# Fitting an antibody to a DUF3703 protein

The starting design is an antibody Fv that sits across a largely helical face of its target, a DUF3703 domain-containing protein from Actinomycetota. Every structure and outcome here is a computational prediction, and none comes from an assay.

Target: MPDLRRLTTPQLVRDVIAAELDAAREADDPWPHLERAHIASQPWAWPHTRVHAAMFATAIRQRDRREAVGQVVRIVVAGPGSLAGRYPSGNTGRSDVPLTQVAPVPDDLRALLDQTT

Starting design: VH: DVQLQESGPSLVKPSQTLSLTCSVTGDSIGRGFYSWIRKFPGNRLEYMGYVLYGGKTSYNPSLKSRISITRDTSKNQYYLDLNSVTTEDTATYYCANLLPIYWGQGTLVTVSA VL: DIVLTQSPATLSVTPGNSVSLSCRASQSVEQFLHWYQQKSHESPRLLIKAASKLESGIPSRFSGSGSGTDFTLSINSVETEDFGMYFCQQLWDSSLTFGGGTKLEIK

Predicted structure:
């Protein structure tokens, strides 16, 4: 059963994701910031999808075909995955990482998720 | 574990800028969410705003024209500046981490001519 | 701004009895509401996260319920260390508003 609470996103999560997406736009290497945004966004259907769209745009800008193709798949599955609670904690969202791979959640992002989910 | 300590003047005159410092020990503020909250006489709490990594801020809209929250990661401190204070800004000011939630001890600031 | 109205303003209770504290929001905040306790001369302490999640280290006699606009903090069998102020806070918008508080005092 989909968790409709995942269609709305608390202020703290919105601010974290916005800060990481802004940092990605300014950084020489955007991927560490995009990966953190992905980890924070996974429980939330719209932010999760939007972060993958940002990853796709970045892959296109870098002319990274493999990353771009993988991001198209992830854009399609992100929202349903968030609503179903089917997202692996700590997953960076990169195309070279399996969709189901669990990874450690950074301490600050773990606190965010604990307080909001 | 993590400890937050407020410091600054206890008395500020109307129209001046209220400036407070929060010193953090037991953790680095490089990735934290650090905020200011105040408690008015009569026990009303008001959330003022926060600063997060990269220096990005989020302010309570009612204060947005007067508030500035900044940080210095090399000193492990963050700061509150509240401009153009009035006697209605008299309160106990707390620094707090939002993620996870820890509060400082609070410091009373009185705004009086 | 989203206004949180806490009631009653003061609640007198004999230790051992149970109480419920109300927090009502002026518009839906979904489940994004925290509850805090503040005793005299202390800083606030987080009790309940996201309307109903008990914070680690908080006694199980505390519980939270509700969503949308109506929220309740319940204290089963109040103990003497439970007296003090209780605040709710919404995390829905950027004002992150607190309620006006409920004072829990010995009857």
């Amino acid at each position: 059963m989909p968790d409709l609470r995942r269609l709305t996103t608390p202020q703290l999560v919105r601010d974290v994701i916005a800060a990481e997406l802004d940092a990605a736009r300014e950084a020489d290497d955007p991927w560490p910031h995009l990966e953190r945004a992905h980890i924070a966004s996974q429980p939330w259907a719209w932010p999760h999808t939007r972060v993958h769209a940002a990853m796709f745009a970045t892959a296109i800008r870098q002319r990274d075909r493999r990353e771009a193709v993988g991001q198209v798949v992830r854009i399609v599955v992100a929202g349903p995955g968030s609503l179903a609670g089917r997202y692996p904690s700590g997953n960076t969202g990169r195309s070279d990482v399996p969709l189901t791979q669990v990874a450690p959640v950074p301490d600050d992002l773990r606190a965010l998720l604990d307080q909001t989910t | 574990d993590v400890q937050l300590q407020e410091s600054g003047p206890s008395l500020v005159k109307p129209s001046q800028t209220l400036s407070l410092t929060c010193s953090v020990t037991g953790d680095s503020i490089g990735r934290g969410f650090y905020s200011w909250i105040r408690k008015f006489p009569g026990n009303r709490l008001e959330y003022m705003g926060y600063v997060l990594y990269g220096g990005k801020t989020s302010y309570n809209p009612s204060l947005k024209s007067r508030i500035s929250i900044t940080r210095d990661t090399s000193k492990n401190q963050y700061y509150l500046d509240l401009n153009s204070v009035t006697t209605e800004d008299t309160a106990t000011y707390y620094c707090a981490n939002l993620l996870p939630i820890y509060w400082g001890q609070g410091t009373l600031v009185t705004v009086s001519a | 701004d989203i206004v949180l109205t806490q009631s009653p303003a003061t609640l007198s209770v004999t230790p051992g009895n149970s109480v419920s504290l109300s927090c009502r929001a002026s518009q839906s905040v979904e489940q994004f509401l925290h509850w805090y306790q503040q005793k005299s001369h202390e800083s606030p302490r987080l009790l309940i996260k996201a309307a109903s999640k008990l914070e680690s280290g908080i006694p199980s006699r505390f519980s939270g319920s509700g969503s949308g606009t109506d929220f309740t903090l319940s204290i089963n069998s109040v103990e003497t260390e439970d007296f003090g102020m209780y605040f709710c806070q919404q995390l829905w918008d950027s004002s992150l508003t607190f309620g006006g508080g409920t004072k829990l005092e010995i009857k």

Numbering runs sequentially along each chain. Antibody residues are labelled heavy or light, and unlabelled residues belong to the target.

The first two heavy-chain loops cover the target helix running through Leu12, Asp15, Val16 and Glu20. CDR-H3, the third, meets Ala111, Leu112 and Gln115 on the C-terminal helix. The light chain offers two lysines to Asp114 and reaches the N-terminal loop at Thr8 and Pro10. Each variant is built on the running best, initially this design.

## Around the two helices

Problem: Light Ala50 only grazes Gln115. What does the longer, charged side chain of light A50R do?

Solution: Predicted affinity falls. The arginine lies against Gln115 through Thr117 and hydrogen-bonds to the target backbone. However, heavy Tyr53 loses its bond to Glu20 and heavy Leu98 its backbone bond to Gln115, suggesting that accommodating arginine disturbs the heavy chain's fit.

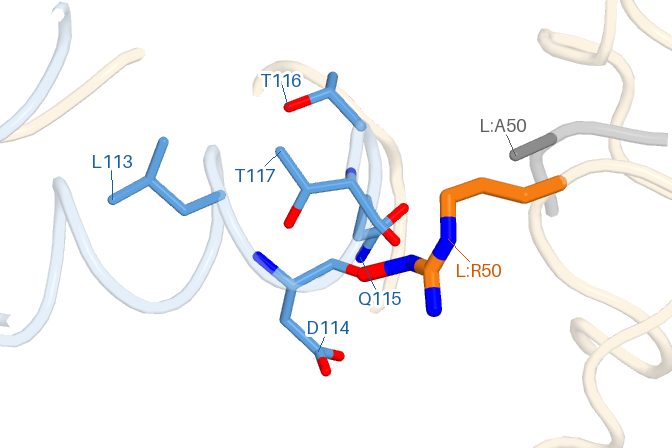
Light A50R beside Leu113 through Thr117, with the old side chain gray, the new one orange and target residues blue. In every panel, a dashed line is a polar contact in that particular model; the text follows the consensus of the predictions, so the two can differ.

Problem: Heavy Ile101 holds Gln115 through packing and a backbone hydrogen bond, while light Ser94 brushes Gln11. How does heavy I101T + light S94V fare?

Solution: It is inferior by the score. The valine settles against Gln11, but the threonine nearly releases Gln115, and the salt bridge from light Lys49 to Asp114 disappears. A looser hold on the C-terminal helix probably outweighs the gain.

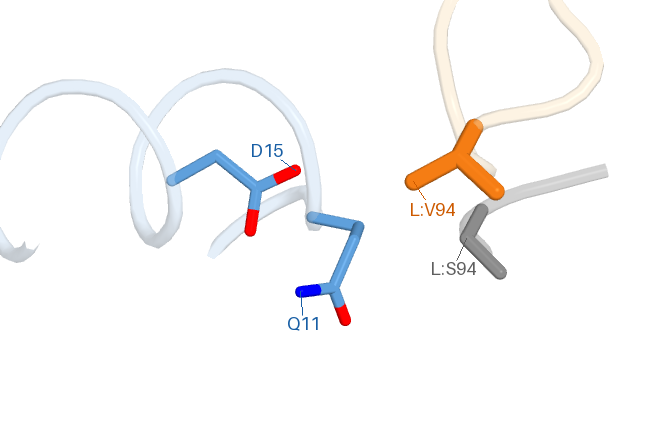
Light S94V with Gln11 and Asp15.

Problem: Heavy Leu99 rests against Ala111 and Leu112. What happens with heavy L99P?

Solution: The modelled interface deteriorates. Proline touches Gln115 instead, heavy Leu98 loses its backbone bond, and heavy Pro100 leaves Ala111. A second consecutive proline may constrain the loop unfavorably.

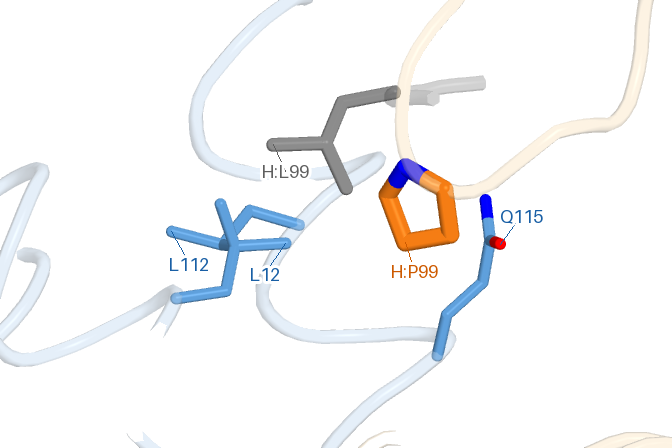
Heavy L99P with Leu12, Leu112 and Gln115, the old binder overlaid on the new pose.

Problem: Heavy Arg31 forms a salt bridge with Glu20 but lies against the like-charged Arg36, and heavy Ile101 holds Gln115. What follows from heavy R31E + I101G?

Solution: Predicted affinity drops. Glutamate merely skims Asp108, and glycine makes no steady contact. The lost salt bridge and the lost hold on Gln115 could both contribute.

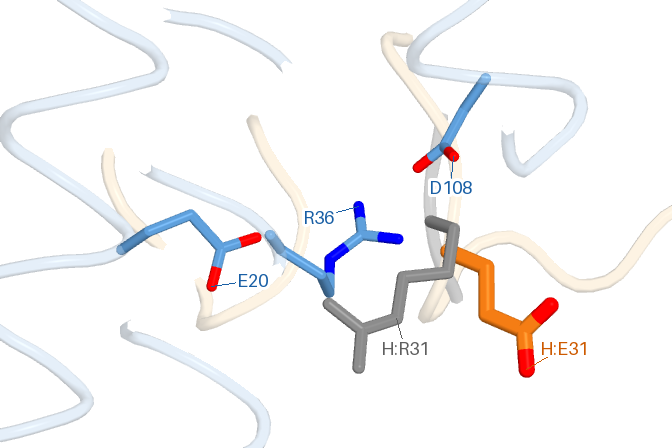
Heavy R31E with Glu20, Arg36 and Asp108.

Problem: Heavy Tyr53 touches and hydrogen-bonds to Glu20, while light Leu91 scarcely reaches Pro10, Gln11 and Leu12. What does heavy Y53F + light L91F bring?

Solution: The modelled interface improves, and this variant becomes the running best. Heavy Phe53 gives up the hydrogen bond but lies against Ala19 and Glu20, while light Phe91 spans Pro10 and Thr116. Filling loosely occupied space plausibly helps, though neither mutation is tested alone.

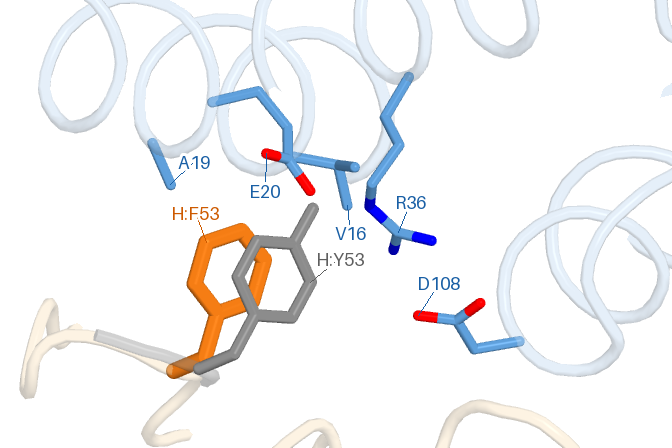
Heavy Y53F with Val16, Ala19, Glu20, Arg36 and Asp108.

## CDR-H3 and its neighbors

Problem: Heavy Pro100 sits against Ala111. How does a flexible, polar replacement, heavy P100Q, compare?

Solution: By the score, it is inferior. Glutamine finds no steady partner, and heavy Leu98 and heavy Ile101 both lose their backbone bonds to Gln115. Proline at this position likely shapes the loop for its neighbors.

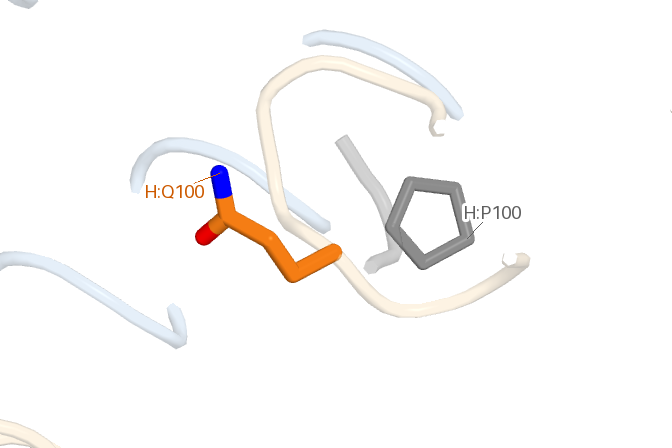
Heavy P100Q, the old binder overlaid on the new pose, with no target residue near enough to draw.

Problem: Heavy Leu98 engages Gln115 through a backbone hydrogen bond. Does shortening it with heavy L98V matter?

Solution: Predicted affinity is about unchanged, so the running best stays. Valine contacts Leu12 while heavy Phe33 leaves it, and other packing shifts nearby. The gains and losses appear to cancel.

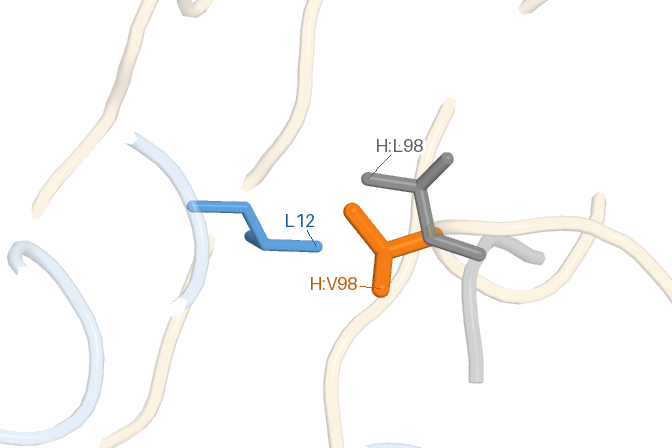
Heavy L98V with Leu12.

Problem: Heavy Pro100 contacts Ala111, and light His34 grazes Gln115. What comes of heavy P100W + light H34S?

Solution: The modelled interface deteriorates. Serine hydrogen-bonds to Gln115, but tryptophan has no steady contact and heavy Ile101 lets go of Gln115. This again fits a structural role for the proline.

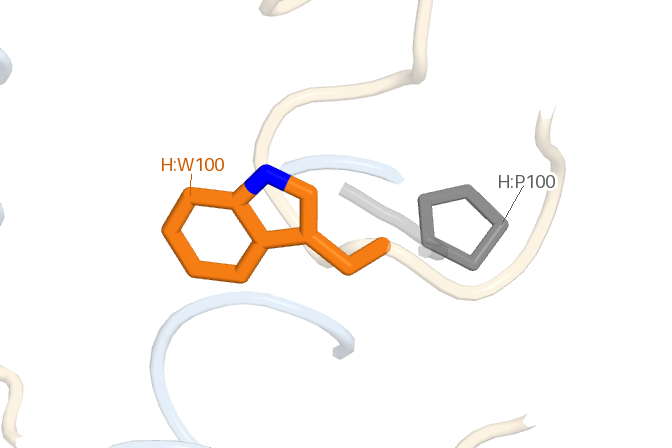
Heavy P100W, the old binder overlaid on the new pose, with no target residue in drawing range.

Problem: Heavy Phe53 covers Ala19 and Glu20, and heavy Ile101 holds Gln115. Where does heavy F53Y + I101V lead?

Solution: Predicted affinity falls. Tyrosine restores the Glu20 hydrogen bond, but valine hardly reaches Gln115, and light Phe91 loses Pro10. Shortening heavy Ile101 is a plausible cause, although the restored hydroxyl may share responsibility.

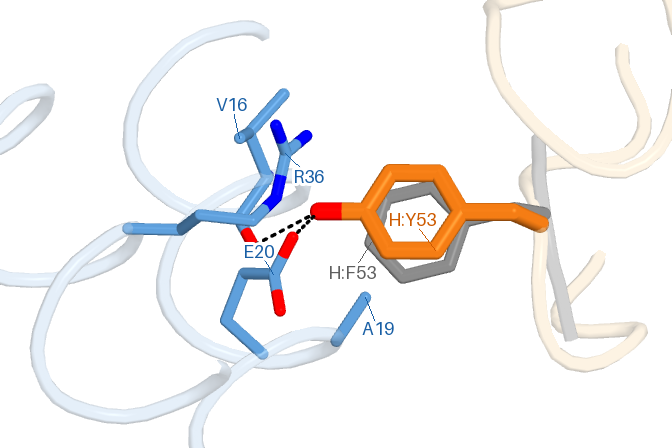
Heavy F53Y with Val16, Ala19, Glu20 and Arg36.

Problem: Heavy Phe33 nestles against Leu12 and Val16, and heavy Pro100 against Ala111. What is the effect of heavy F33Y + P100L?

Solution: The variant is inferior by the score. Tyrosine leaves Leu12 and bonds to Glu20, which loses its salt bridge with heavy Arg31. Leucine finds no steady contact, and both CDR-H3 backbone bonds to Gln115 vanish. Either mutation could be costly.

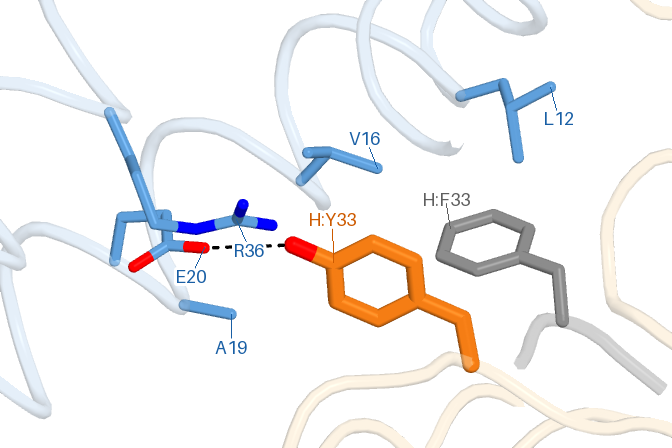
Heavy F33Y with Leu12, Val16, Ala19, Glu20 and Arg36.

Problem: Heavy Leu99 makes hydrophobic contact with Ala111 and Leu112. What if heavy L99S makes it small and polar?

Solution: Predicted affinity rises, and the mutation is carried forward. Serine still touches Leu112 and hydrogen-bonds to its backbone and to Gln115, while heavy Phe33 now reaches Leu112 too. A small hydrogen-bonding side chain seems to allow a closer fit, outweighing the loss of heavy Ile101's backbone bond and light Lys53's salt bridge to Asp114.

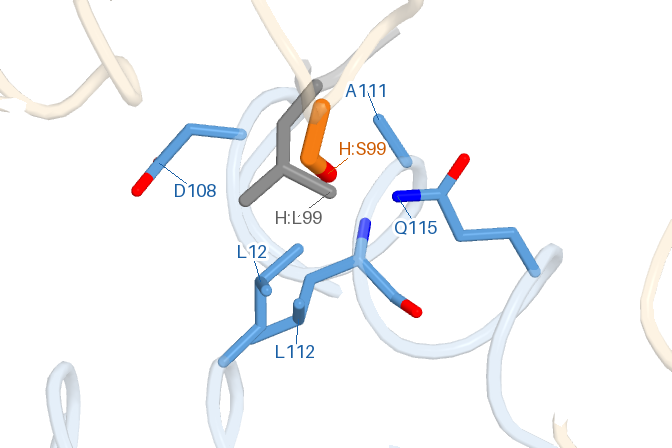
Heavy L99S with Leu12, Asp108, Ala111, Leu112 and Gln115.

## The heavy chain at Glu20 and Asp15

Problem: Heavy Arg31 now pairs with Glu20, bonds to His33 and touches Arg36 and Asp108. Heavy Phe33 contacts Leu12, Val16 and Leu112. How does heavy R31Q + F33Y fare?

Solution: The modelled interface deteriorates sharply. Glutamine bonds to Arg36 and tyrosine to Asp108, but the salt bridge and the ring's contacts with both leucines are gone. The new hydrogen bonds apparently cannot replace that charge pairing and hydrophobic packing.

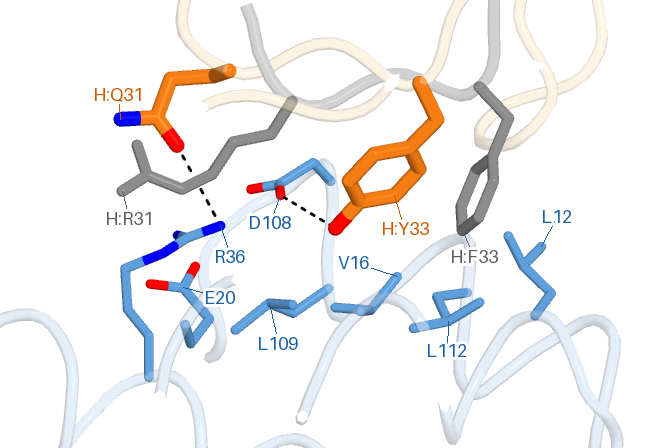
Heavy R31Q + F33Y with Leu12, Val16, Glu20, Arg36, Asp108 and Leu112.

Problem: Heavy Arg31 pairs with Glu20, while heavy Tyr50 lies over Leu12 and Asp15 and hydrogen-bonds to the latter. What about heavy R31E + Y50L?

Solution: Predicted affinity falls steeply. Glutamate only brushes Asp108, and leucine only brushes Leu12. Removing two polar anchors from the same helix probably explains the size of the drop.

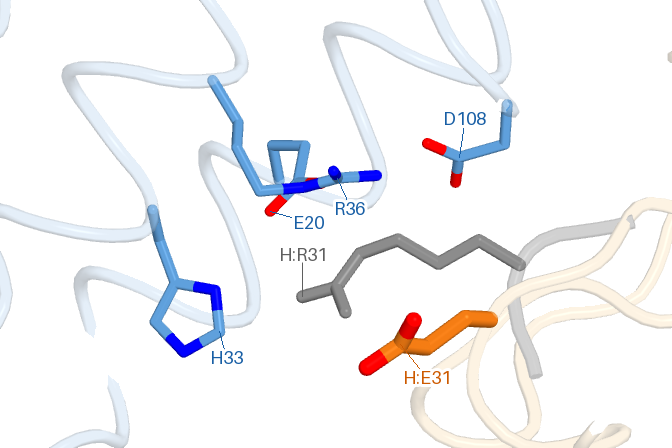
Heavy R31E with Glu20, His33, Arg36 and Asp108.

## The N-terminal loop and adjoining helices

Problem: Light Phe32 touches Pro10 and Thr116. Light Trp92 covers Thr8 through Pro10 and shares a backbone-to-backbone bond with Gln11. What does light F32Y + W92L do?

Solution: It is superior by the score and becomes the running best. Tyrosine rests on Thr8 and Pro10 and hydrogen-bonds to Trp44 and the Thr8 backbone. Leucine keeps the Thr8 contact and the Gln11 bond. Light Glu30 gains bonds to the Leu7 and Thr8 backbone, and heavy Ile101 regains its Gln115 bond. The pair likely suits a loop whose backbone is available for hydrogen bonding.

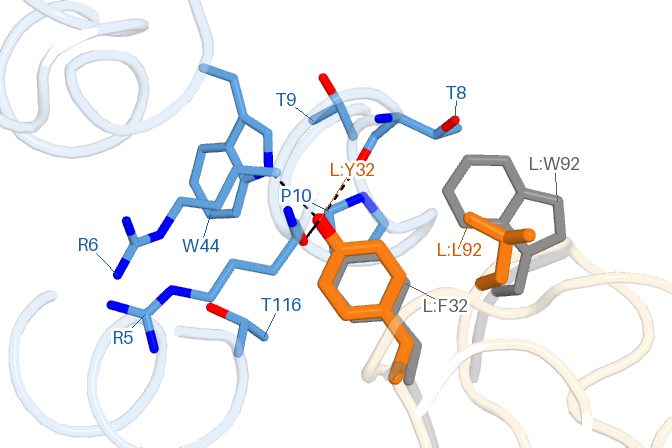
Light F32Y + W92L with Arg5, Thr8, Thr9, Pro10, Trp44 and Thr116.

Problem: Heavy Ser99 bonds to the Leu112 backbone, while light Leu92 touches Thr8 and bonds to Gln11. How do the aromatic rings of heavy S99W + light L92Y compare?

Solution: The modelled interface deteriorates. Tryptophan reaches Val16, Ala111 and Leu112, and tyrosine keeps Thr8, but both hydrogen bonds disappear. Heavy Phe33 also loses Leu112, so the added bulk may undo the close fit.

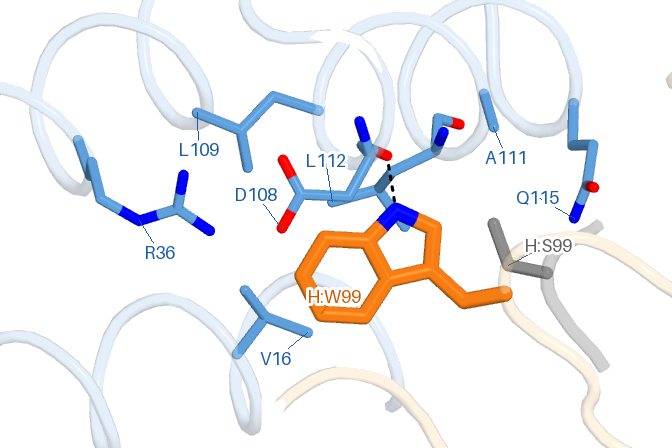
Heavy S99W with Val16, Asp108, Ala111, Leu112 and Gln115.

Problem: Heavy Lys56 lies along Asp15, Ala18 and Ala19, and light Glu30 hydrogen-bonds to Leu7 and Thr8. What changes with heavy K56H + light E30Y?

Solution: The score is about level, and neither mutation is kept. Histidine bonds to Asp22, while tyrosine touches Arg5 and bonds to Thr8 without the former backbone bonds. This looks like an even exchange.

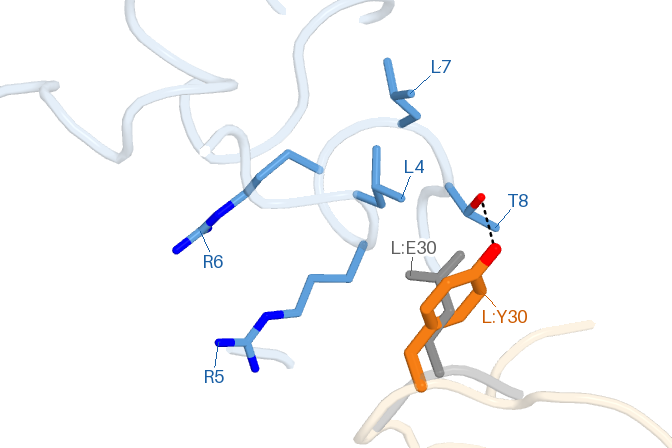
Light E30Y with Leu4 through Thr8.

Problem: Heavy Leu52 contacts Asp15 and Val16, and light Ala50 skims Gln115 and Thr117. What results from heavy L52I + light A50G?

Solution: Predicted affinity holds roughly steady, leaving the running best in place. Isoleucine keeps only Asp15, glycine grazes Gln115, and heavy Phe53 gains Ala23 and His33, perhaps offsetting the lost packing.

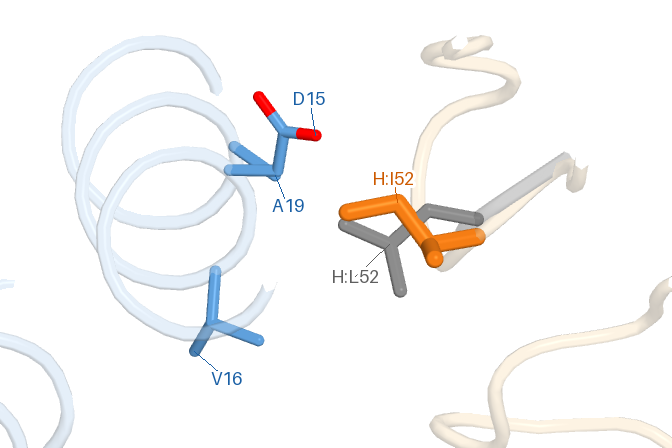
Heavy L52I with Asp15, Val16 and Ala19.

Problem: Heavy Arg31 bridges to Glu20, while heavy Leu98 touches Leu12 and makes a backbone bond to Gln115. How does heavy R31T + L98W turn out?

Solution: It is inferior by the score. Threonine scarcely reaches Asp108 and offers no salt bridge. Tryptophan meets Leu12 and Gln115, but both CDR-H3 backbone bonds to Gln115 are lost. Either disruption could account for the result.

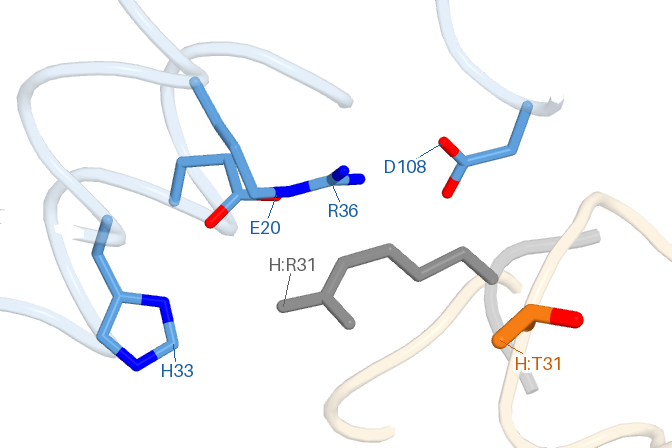
Heavy R31T with Glu20, His33, Arg36 and Asp108.

## The whole interface

The overall best design carries heavy Y53F + L99S and light F32Y + L91F + W92L. It is far superior to the start by the score, and its interface is predicted with confidence.

Final design: VH: DVQLQESGPSLVKPSQTLSLTCSVTGDSIGRGFYSWIRKFPGNRLEYMGYVLFGGKTSYNPSLKSRISITRDTSKNQYYLDLNSVTTEDTATYYCANLSPIYWGQGTLVTVSA VL: DIVLTQSPATLSVTPGNSVSLSCRASQSVEQYLHWYQQKSHESPRLLIKAASKLESGIPSRFSGSGSGTDFTLSINSVETEDFGMYFCQQFLDSSLTFGGGTKLEIK

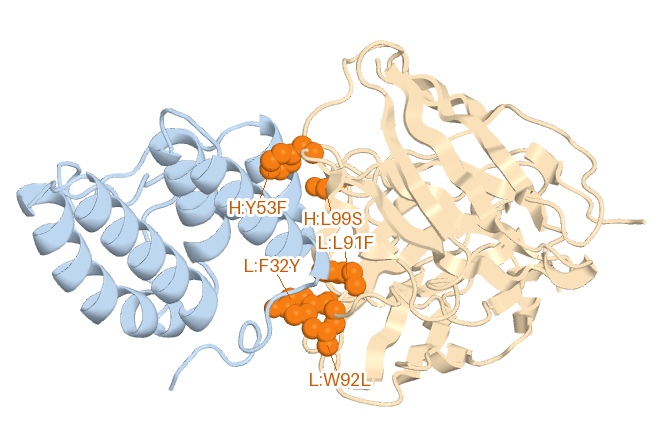
The final complex, with the target pale blue, the binder pale orange and side chains that differ from the start as orange spheres.

Along the Leu12 to Glu20 helix, the predictions favor hydrophobic packing flanked by polar anchors. Heavy Phe33 supplies a nonpolar ring for Leu12, Val16 and Leu112, heavy Arg31 a long positive side chain for Glu20, and heavy Tyr50 a hydroxyl for Asp15. Every variant replacing one of these lowers predicted affinity, though always with two mutations at once. Heavy Phe53 adds a ring over Ala19 and Glu20.

At the C-terminal helix, single mutations give the clearest evidence: the predictions favor a small, hydrogen-bonding serine at heavy 99 and proline at heavy 100. Heavy Leu98 and heavy Ile101 hold Gln115 through backbone bonds, while light Lys49 and light Lys53 pair with Asp114. At the N-terminal loop, the favored combination is light Phe91 against Pro10, light Tyr32 bonding to Thr8 and Trp44, and light Leu92 alongside.

The predictions argue against replacing heavy Pro100, shortening heavy Ile101, adding a hydroxyl at heavy 33, placing proline or tryptophan at heavy 99, or putting arginine at light 50. In these models, a new local contact often costs established ones elsewhere, so each mutation is best judged across the whole interface.